User: A lone phenylalanine sits among the leucines of a largely helical site on my target, a Zn ribbon-containing RNA-binding protein from Flavobacteriales.

The target sequence is: MKKSNEMSLGDAIQAFLKTNELDEKLLETEIYARWEELAGNAINLKTNKVKVEKGILTVYVNSSVVRNELSLRRSELLERVNLKLRGKGNLKGIQIK

My starting 94-residue minibinder is: NLKELLEEQIELIKELIEIAEAAGDGDDYDEAIKAIKKVKKKVEKLLDKAKKEYEIAEPEDKDGFENLIEDLEKMIEKLEKLLEQIERMKKEHQ

A model of the two together, with the target as the first chain:
Amino acid sequence: MKKSNEMSLGDAIQAFLKTNELDEKLLETEIYARWEELAGNAINLKTNKVKVEKGILTVYVNSSVVRNELSLRRSELLERVNLKLRGKGNLKGIQIK
Amino acid sequence: NLKELLEEQIELIKELIEIAEAAGDGDDYDEAIKAIKKVKKKVEKLLDKAKKEYEIAEPEDKDGFENLIEDLEKMIEKLEKLLEQIERMKKEHQ
Repeated sequence: MKKSNEMSLGDAIQAFLKTNELDEKLLETEIYARWEELAGNAINLKTNKVKVEKGILTVYVNSSVVRNELSLRRSELLERVNLKLRGKGNLKGIQIK
Repeated sequence: NLKELLEEQIELIKELIEIAEAAGDGDDYDEAIKAIKKVKKKVEKLLDKAKKEYEIAEPEDKDGFENLIEDLEKMIEKLEKLLEQIERMKKEHQ
């Protein structure tokens, strides 16, 4: 039974994870490790790295042509990535750099 | 390789989430402390692996390992602070 006025032990550990942005680090690392699955082979081959900050996924690509095409399709990519993450992350947006 | 080490980091963070869920509203401070110490030891081992990979990595790959090393060192420090917090909570609960 939860103690009414105090932070529980579980709450303290969860707050620690959140305060130290470990939840975003987990998401960033998971996206990087699964990038081929999430984005597809073609995009994966052209991706240098990814970062997650404040709910924004930044995808760094090695080609100006790919960068332009992905920028036009950011909404589609965002929806696909969020769907495949199955609620593990709720990305607010994608930047292509 | 960097991807494999990053996947190990993911598993360690997931272990911390599982410890938080298992602890819930309970007061098993000793069990949580023990479990978090085990995770910290695994992070220390992963840090050693990352440092070894950094030493033999190609120059263009060193940045990735360096970033991972930095993250793991910070994670160890943060886990030490979490353990201190939980020890204080344990004493106040007594």

Reply: All structures and outcomes here are computed predictions, and none comes from an experiment. Each mutant is built on and compared with the parent, the best design so far.

User: Binder Ile13, in helix 1, touches target Leu26, and binder Ala32, in helix 2, touches target Leu9. Should I prioritize Ile13Leu + Ala32Gly?

Reply: Yes, predicted binding rises greatly, and this becomes the parent. Leu13 reaches target Leu22, Lys25 and Leu26, while Gly32 only grazes Leu9. Leucine's shape may suit this hydrophobic patch, though neither edit is isolated.

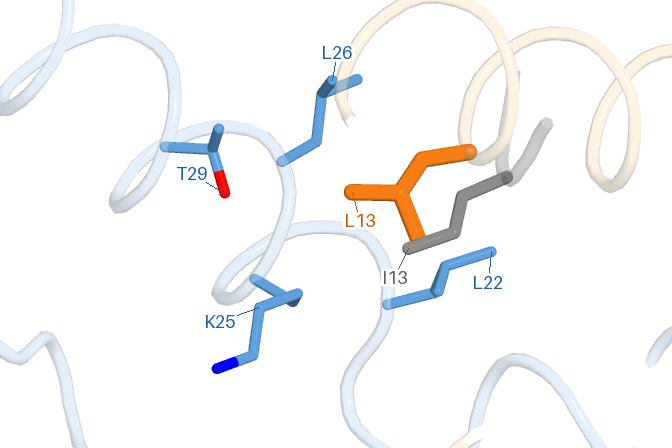
Ile13Leu, with the old side chain gray, the new one orange, and target Leu22, Lys25, Leu26 and Thr29 blue. Throughout, dashed lines are the polar contacts of just the one model drawn; the text counts only contacts that most of the models share.

User: In helix 3, Lys78 contacts target Phe16 and hydrogen-bonds to Asn20, and Met89 contacts target Met7, Ser8 and Ala12. Does Lys78Tyr + Met89Trp raise, lower or preserve binding?

Reply: It lowers predicted binding. Tyr78 adds target Leu22 but loses the hydrogen bond, and Trp89 keeps only Ala12. Rigid rings may fit less well here than flexible chains.

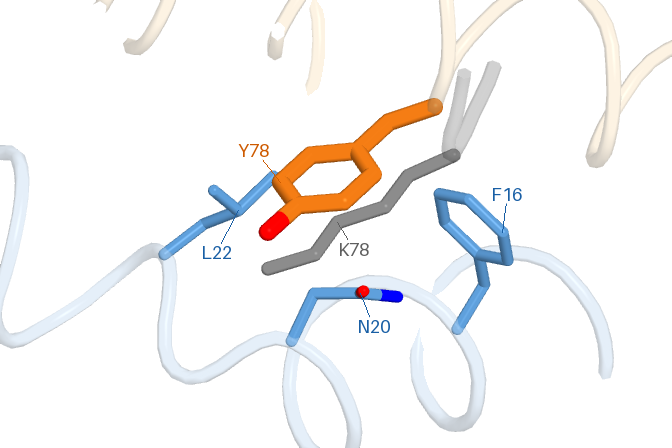
Lys78Tyr beside target Phe16, Asn20 and Leu22.

User: In helix 1, Leu2 touches target Tyr32, and Ala20 touches target Ile13. Is binding gained or reduced with Leu2Gln + Ala20Val?

Reply: Reduced, in the prediction. Val20 adds target Leu17, but Gln2 hardly reaches Tyr32. Losing hydrophobic cover on that ring may be the cost.

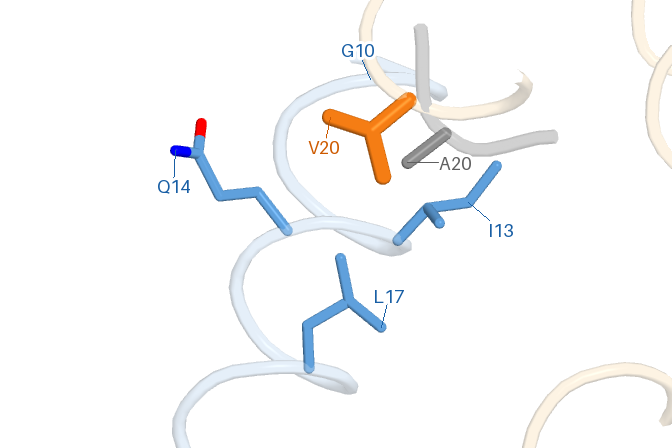
Ala20Val near target Ile13, Gln14 and Leu17.

User: Binder Leu13 rests against target Leu22, Lys25 and Leu26. Is Leu13Phe worth prioritizing?

Reply: No, predicted binding falls sharply. Phe13 loses Leu26, and binder Gln9 and Lys14 lose target Thr29 and Leu26, respectively. The ring is probably too bulky for the helix to sit closely.

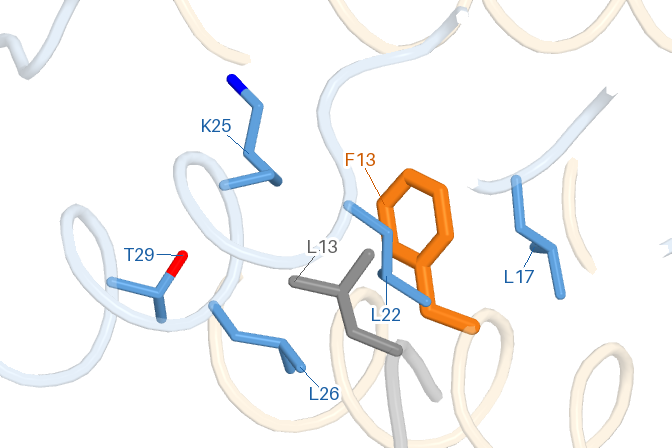
Leu13Phe among target Leu22, Lys25 and Leu26.

User: Leu13Ala + Met75Phe changes that same leucine and a helix 3 residue that brushes target Phe16 and Leu22. What happens to binding?

Reply: It is predicted to drop steeply, with no reliable bound arrangement. Alanine probably leaves the leucine's patch unfilled, although Phe75 could also interfere.

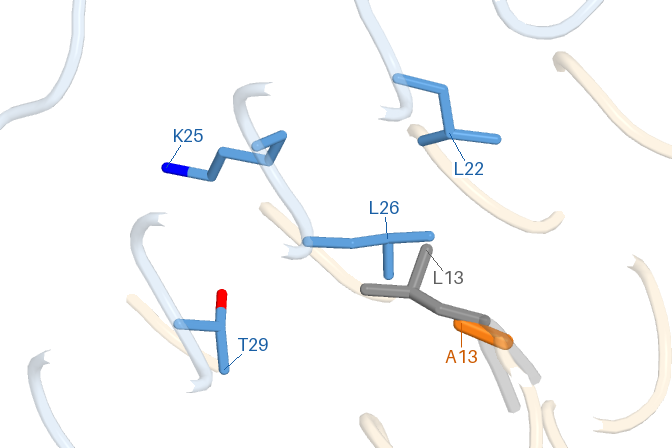
Leu13Ala facing target Leu22, Lys25 and Leu26.

User: Gln85, in helix 3, only skims target Met7 and Ala12. Is binding gained or reduced with Gln85Met?

Reply: Gained, as modelled, and this becomes the parent. Met85 lies against target Ala12 and Phe16, a nonpolar surface that likely prefers a thioether to an amide. Other contacts shift too, including a new salt bridge from binder Lys14 to target Glu30.

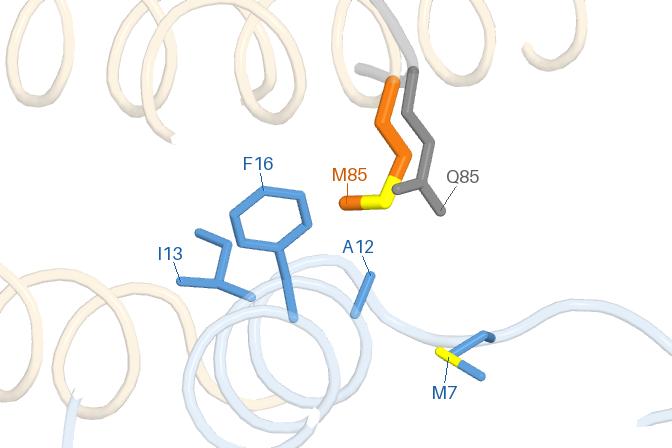
Gln85Met beside target Met7, Ala12 and Phe16.

User: Leu6, in helix 1, contacts target Thr29, Tyr32 and Ala33. Asp71, in helix 3, forms a salt bridge with target Lys25, near target Glu28. Should I prioritize Leu6Ile + Asp71His?

Reply: No, expected binding falls greatly, and the binder cannot be placed with confidence. Losing the charge pair is a plausible cause, as is isoleucine's different branching.

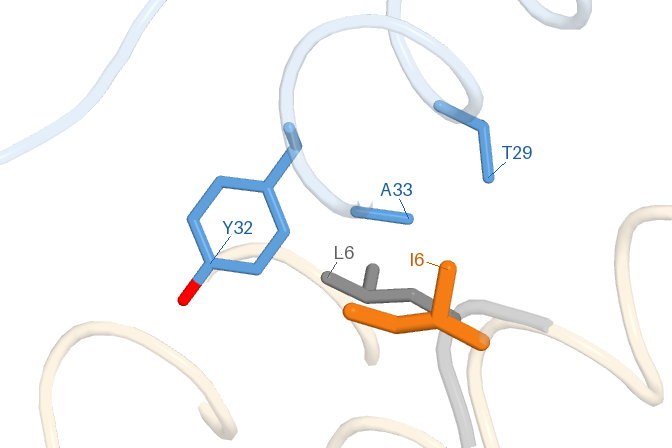
Leu6Ile near target Thr29, Tyr32 and Ala33.

User: Binder Leu13 and Asp71 both touch target Lys25. Does Leu13Phe + Asp71Val raise, lower or preserve binding?

Reply: It lowers predicted binding severely, leaving no dependable pose. Phe13 is already unfavorable alone in the previous parent, so the cost of removing the acid is unclear.

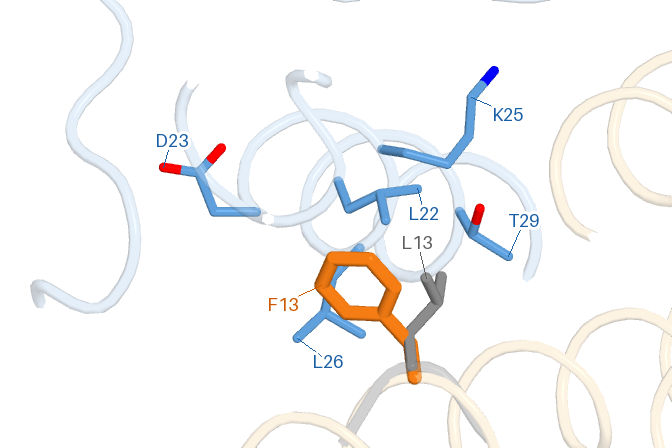
Leu13Phe overlaid on the parent's pose, with target Leu22, Lys25 and Leu26.

User: Is binding gained or reduced with Leu13Lys, where the leucine meets target Leu22, Lys25 and Leu26?

Reply: Greatly reduced, by prediction, and no convincing complex emerges. A positive charge probably fares poorly between leucines and beside another lysine.

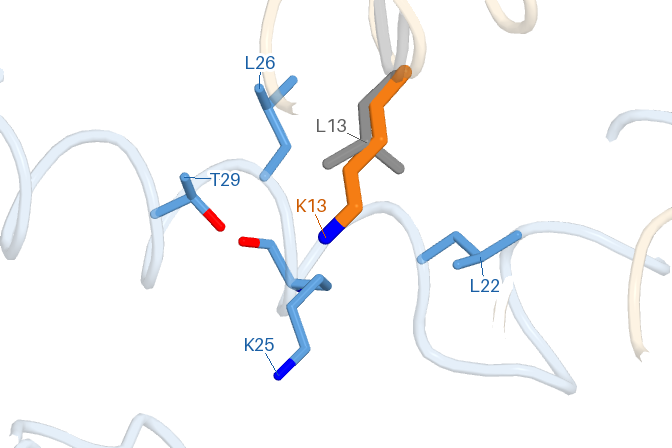
Leu13Lys overlaid on the parent's pose, with target Leu22, Lys25 and Leu26.

User: Tyr29, in helix 2, leans on target Leu9. Does Tyr29Phe deserve priority?

Reply: No, computed binding falls. Phe29 still touches Leu9, while binder Lys78 and Lys81 lose target Leu22 and Phe16, respectively. The local contacts do not explain why the hydroxyl matters.

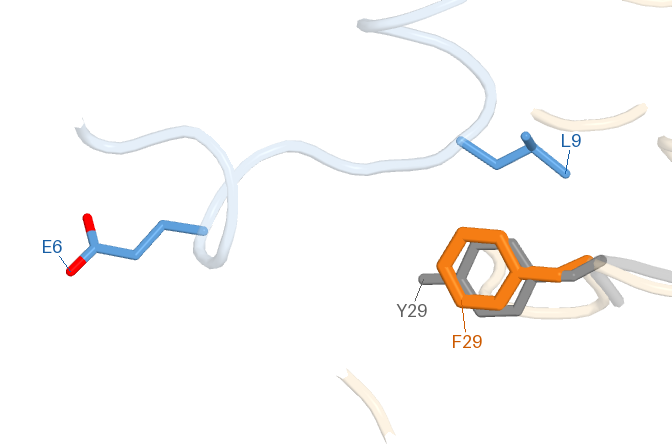
Tyr29Phe beside target Glu6 and Leu9.

User: Binder Ala20 now contacts target Ile13 and Gln14. What does Ala20Val alone do to binding?

Reply: It roughly preserves predicted binding, so the parent stays. Val20 adds target Leu17, but binder Leu16 loses it, among other trades that may cancel. This points to Leu2Gln as the earlier liability, though the parent differs.

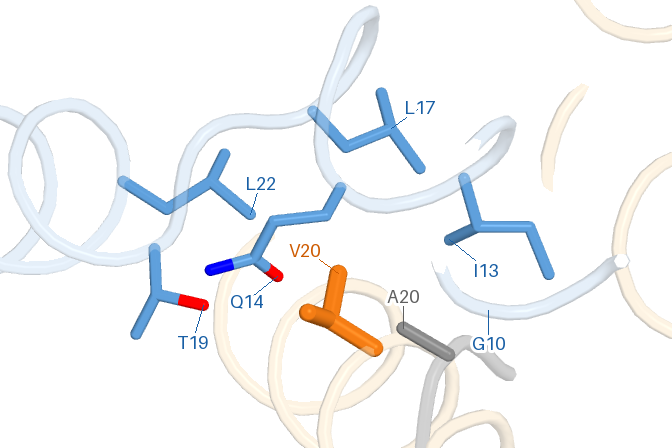
Ala20Val among target Ile13, Gln14 and Leu17.

User: Ile10, in helix 1, sits against target Leu26, Thr29 and Glu30. Is binding gained or reduced when it changes alongside that alanine, in Ile10Tyr + Ala20Ser?

Reply: Predicted binding is much reduced. Tyr10 hydrogen-bonds to target Glu30, and Ser20 to target Gln14 and the Gly10 backbone. However, Tyr10 loses Thr29, nearby packing thins, and binder Lys14 loses its salt bridge. The new hydrogen bonds, which compete with water, apparently cannot compensate.

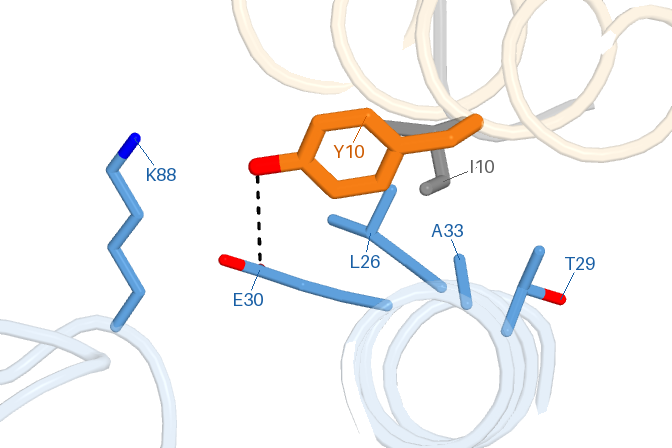
Ile10Tyr near target Leu26, Thr29 and Glu30.

User: Gln94, at the binder's tail, has no lasting target contact. Should I prioritize Gln94Ser?

Reply: There is no particular reason to, as modelled binding is about unchanged. Ser94 does not engage the target either, and the parent stays.

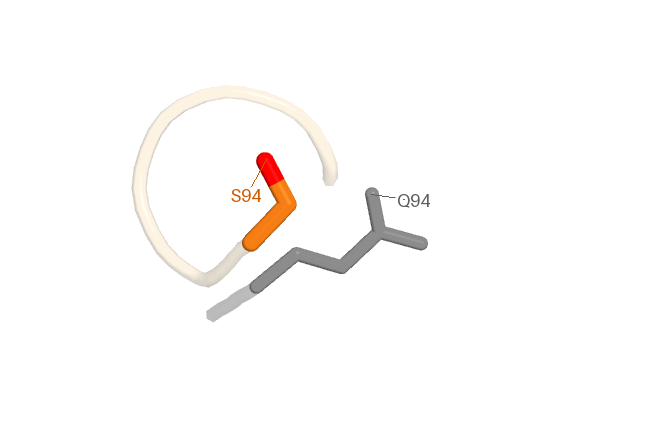
Gln94Ser, with no target residue close enough to draw.

User: Leu16, in helix 1, touches target Leu17, and binder Asp71 pairs with target Lys25. Does Leu16Met + Asp71Pro raise, lower or preserve binding?

Reply: It lowers expected binding greatly, and the pose is uncertain. Proline removes the charge and may distort helix 3, while methionine's share is unknown.

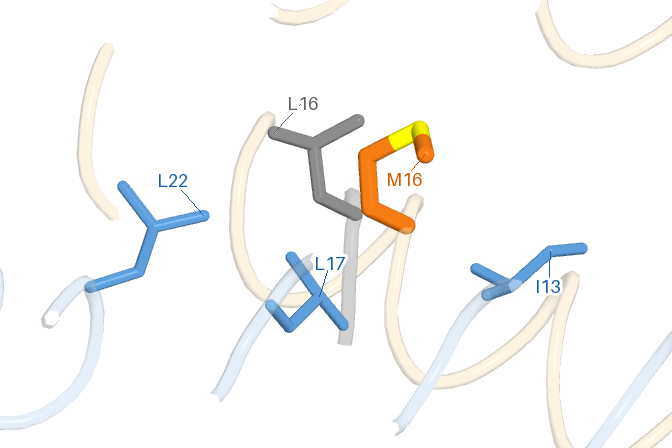
Leu16Met beside target Ile13, Leu17 and Leu22.

User: Binder Asp25 lies in a loop near the like-charged target Asp11, while Leu13 covers the patch around target Leu26. Is binding gained or reduced with Leu13Asn + Asp25Asn?

Reply: Sharply reduced, in the model, with no trustworthy contacts to read. Any relief of repulsion is probably outweighed by putting a polar amide on hydrophobic surface.

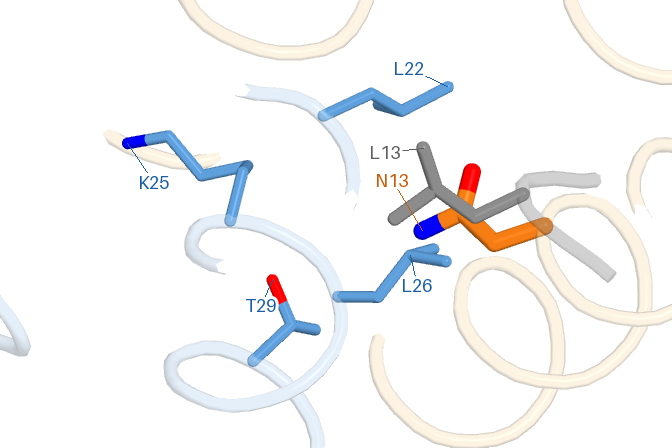
Leu13Asn facing target Leu22, Lys25 and Leu26.

User: Ile17, in helix 1, grazes target Leu17 and Leu26, and binder Met85 covers target Ala12 and Phe16. Should Ile17Ala + Met85Glu be a priority?

Reply: No, predicted binding falls steeply, and the complex is unresolved. Glutamate may be costly against nonpolar surface, and alanine may leave a gap.

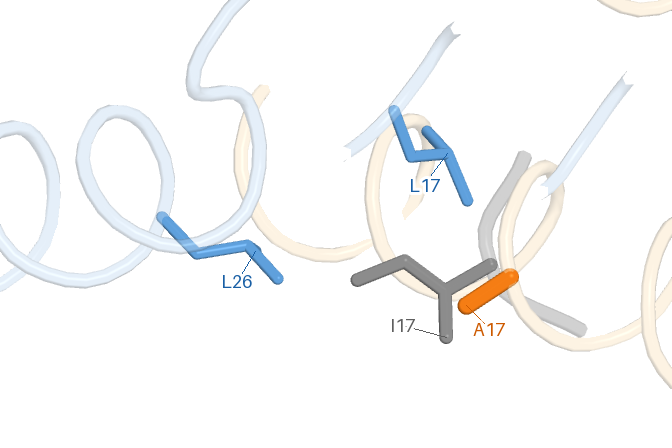
Ile17Ala near target Leu17 and Leu26.

User: How does Leu13Val affect binding, given the leucine's hold on target Leu22, Lys25 and Leu26?

Reply: It lowers computed binding greatly, with no clear docking position. Valine is hydrophobic, but it is shorter and branches near the backbone, so it probably lacks leucine's reach.

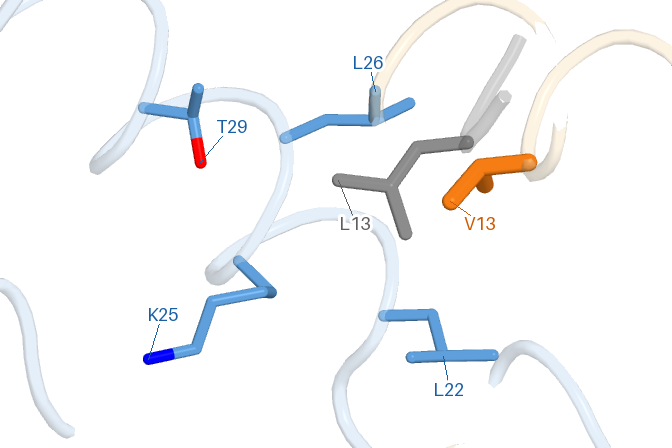
Leu13Val among target Leu22, Lys25 and Leu26.

User: Glu21, in helix 1, brushes target Gln14, and binder Asp71 bridges to target Lys25. Is binding gained or reduced with Glu21Asp + Asp71Leu?

Reply: Heavily reduced, as predicted, without a credible pose. Every mutant replacing Asp71 fares this way, suggesting its salt bridge matters, but each carries a second edit.

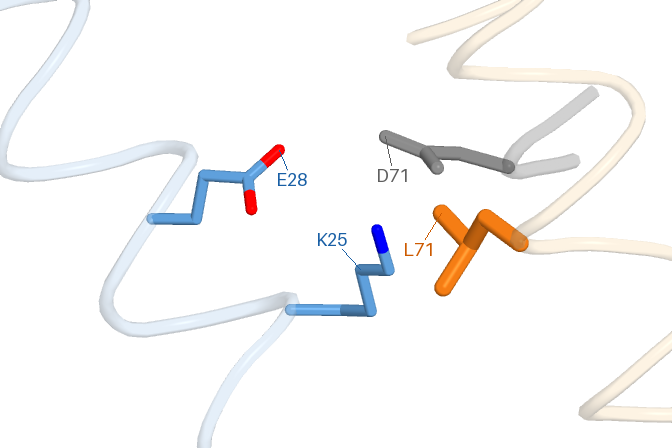
Asp71Leu beside target Lys25 and Glu28.

User: Binder Leu2 touches target Tyr32, while binder Asp27, in a loop, has no stable target contact. Should I prioritize Leu2Phe + Asp27Asn?

Reply: Yes, predicted binding rises, and both edits are kept. Phe2 still meets Tyr32, and Asn27 stays out of contact. Pairing aromatic rings may help, as may trimming the loop's negative charge, but the contacts do not settle it.

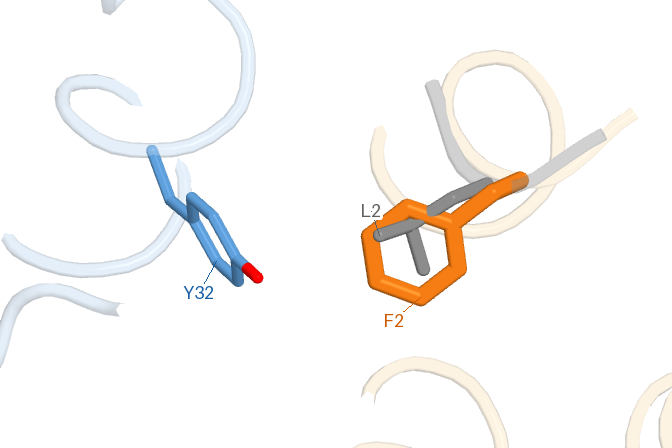
Leu2Phe next to target Tyr32.

User: Which design is best overall, and what does this target want?

Reply: The best carries Leu2Phe + Ile13Leu + Asp27Asn + Ala32Gly + Gln85Met. It is predicted to bind far better than the start, with a confidently modelled interface.

Its sequence is: NFKELLEEQIELLKELIEIAEAAGDGNDYDEGIKAIKKVKKKVEKLLDKAKKEYEIAEPEDKDGFENLIEDLEKMIEKLEKLLEMIERMKKEHQ

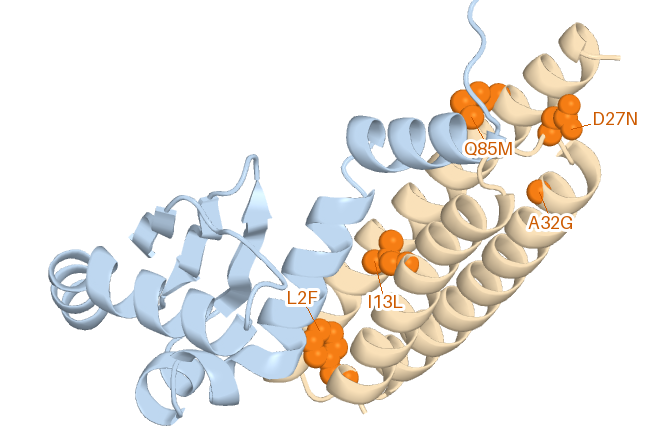
The final complex, with the target pale blue, the binder pale orange and side chains that differ from the start as orange spheres.

The predictions favor closely fitted hydrophobic side chains on helices 1 and 3. The clearest preference is leucine at binder position 13, against target Leu22, Lys25 and Leu26. Along the same helix, Phe2, Leu6 and Ile10 cover the stretch around target Thr29 and Tyr32, and position 20 accepts alanine or valine. On helix 3, methionine is favored over glutamine at 85, where it joins binder Leu82 against target Phe16.

Around that core, the favored design keeps Tyr29 on target Leu9, salt bridges from Asp71 and Lys14 to target Lys25 and Glu30, and a hydrogen bond from Lys78 to target Asn20. Binder Gly24 and Gly26 add backbone hydrogen bonds to the target's Ser8 to Gly10 stretch.

The predictions argue against aromatic, shorter or charged replacements at position 13, and against removing Tyr29's hydroxyl. Less certainly, since the evidence comes from paired edits, they disfavor replacing Asp71, putting a charge at 85, adding rings at 78 and 89, or trading snug packing for hydrogen bonds.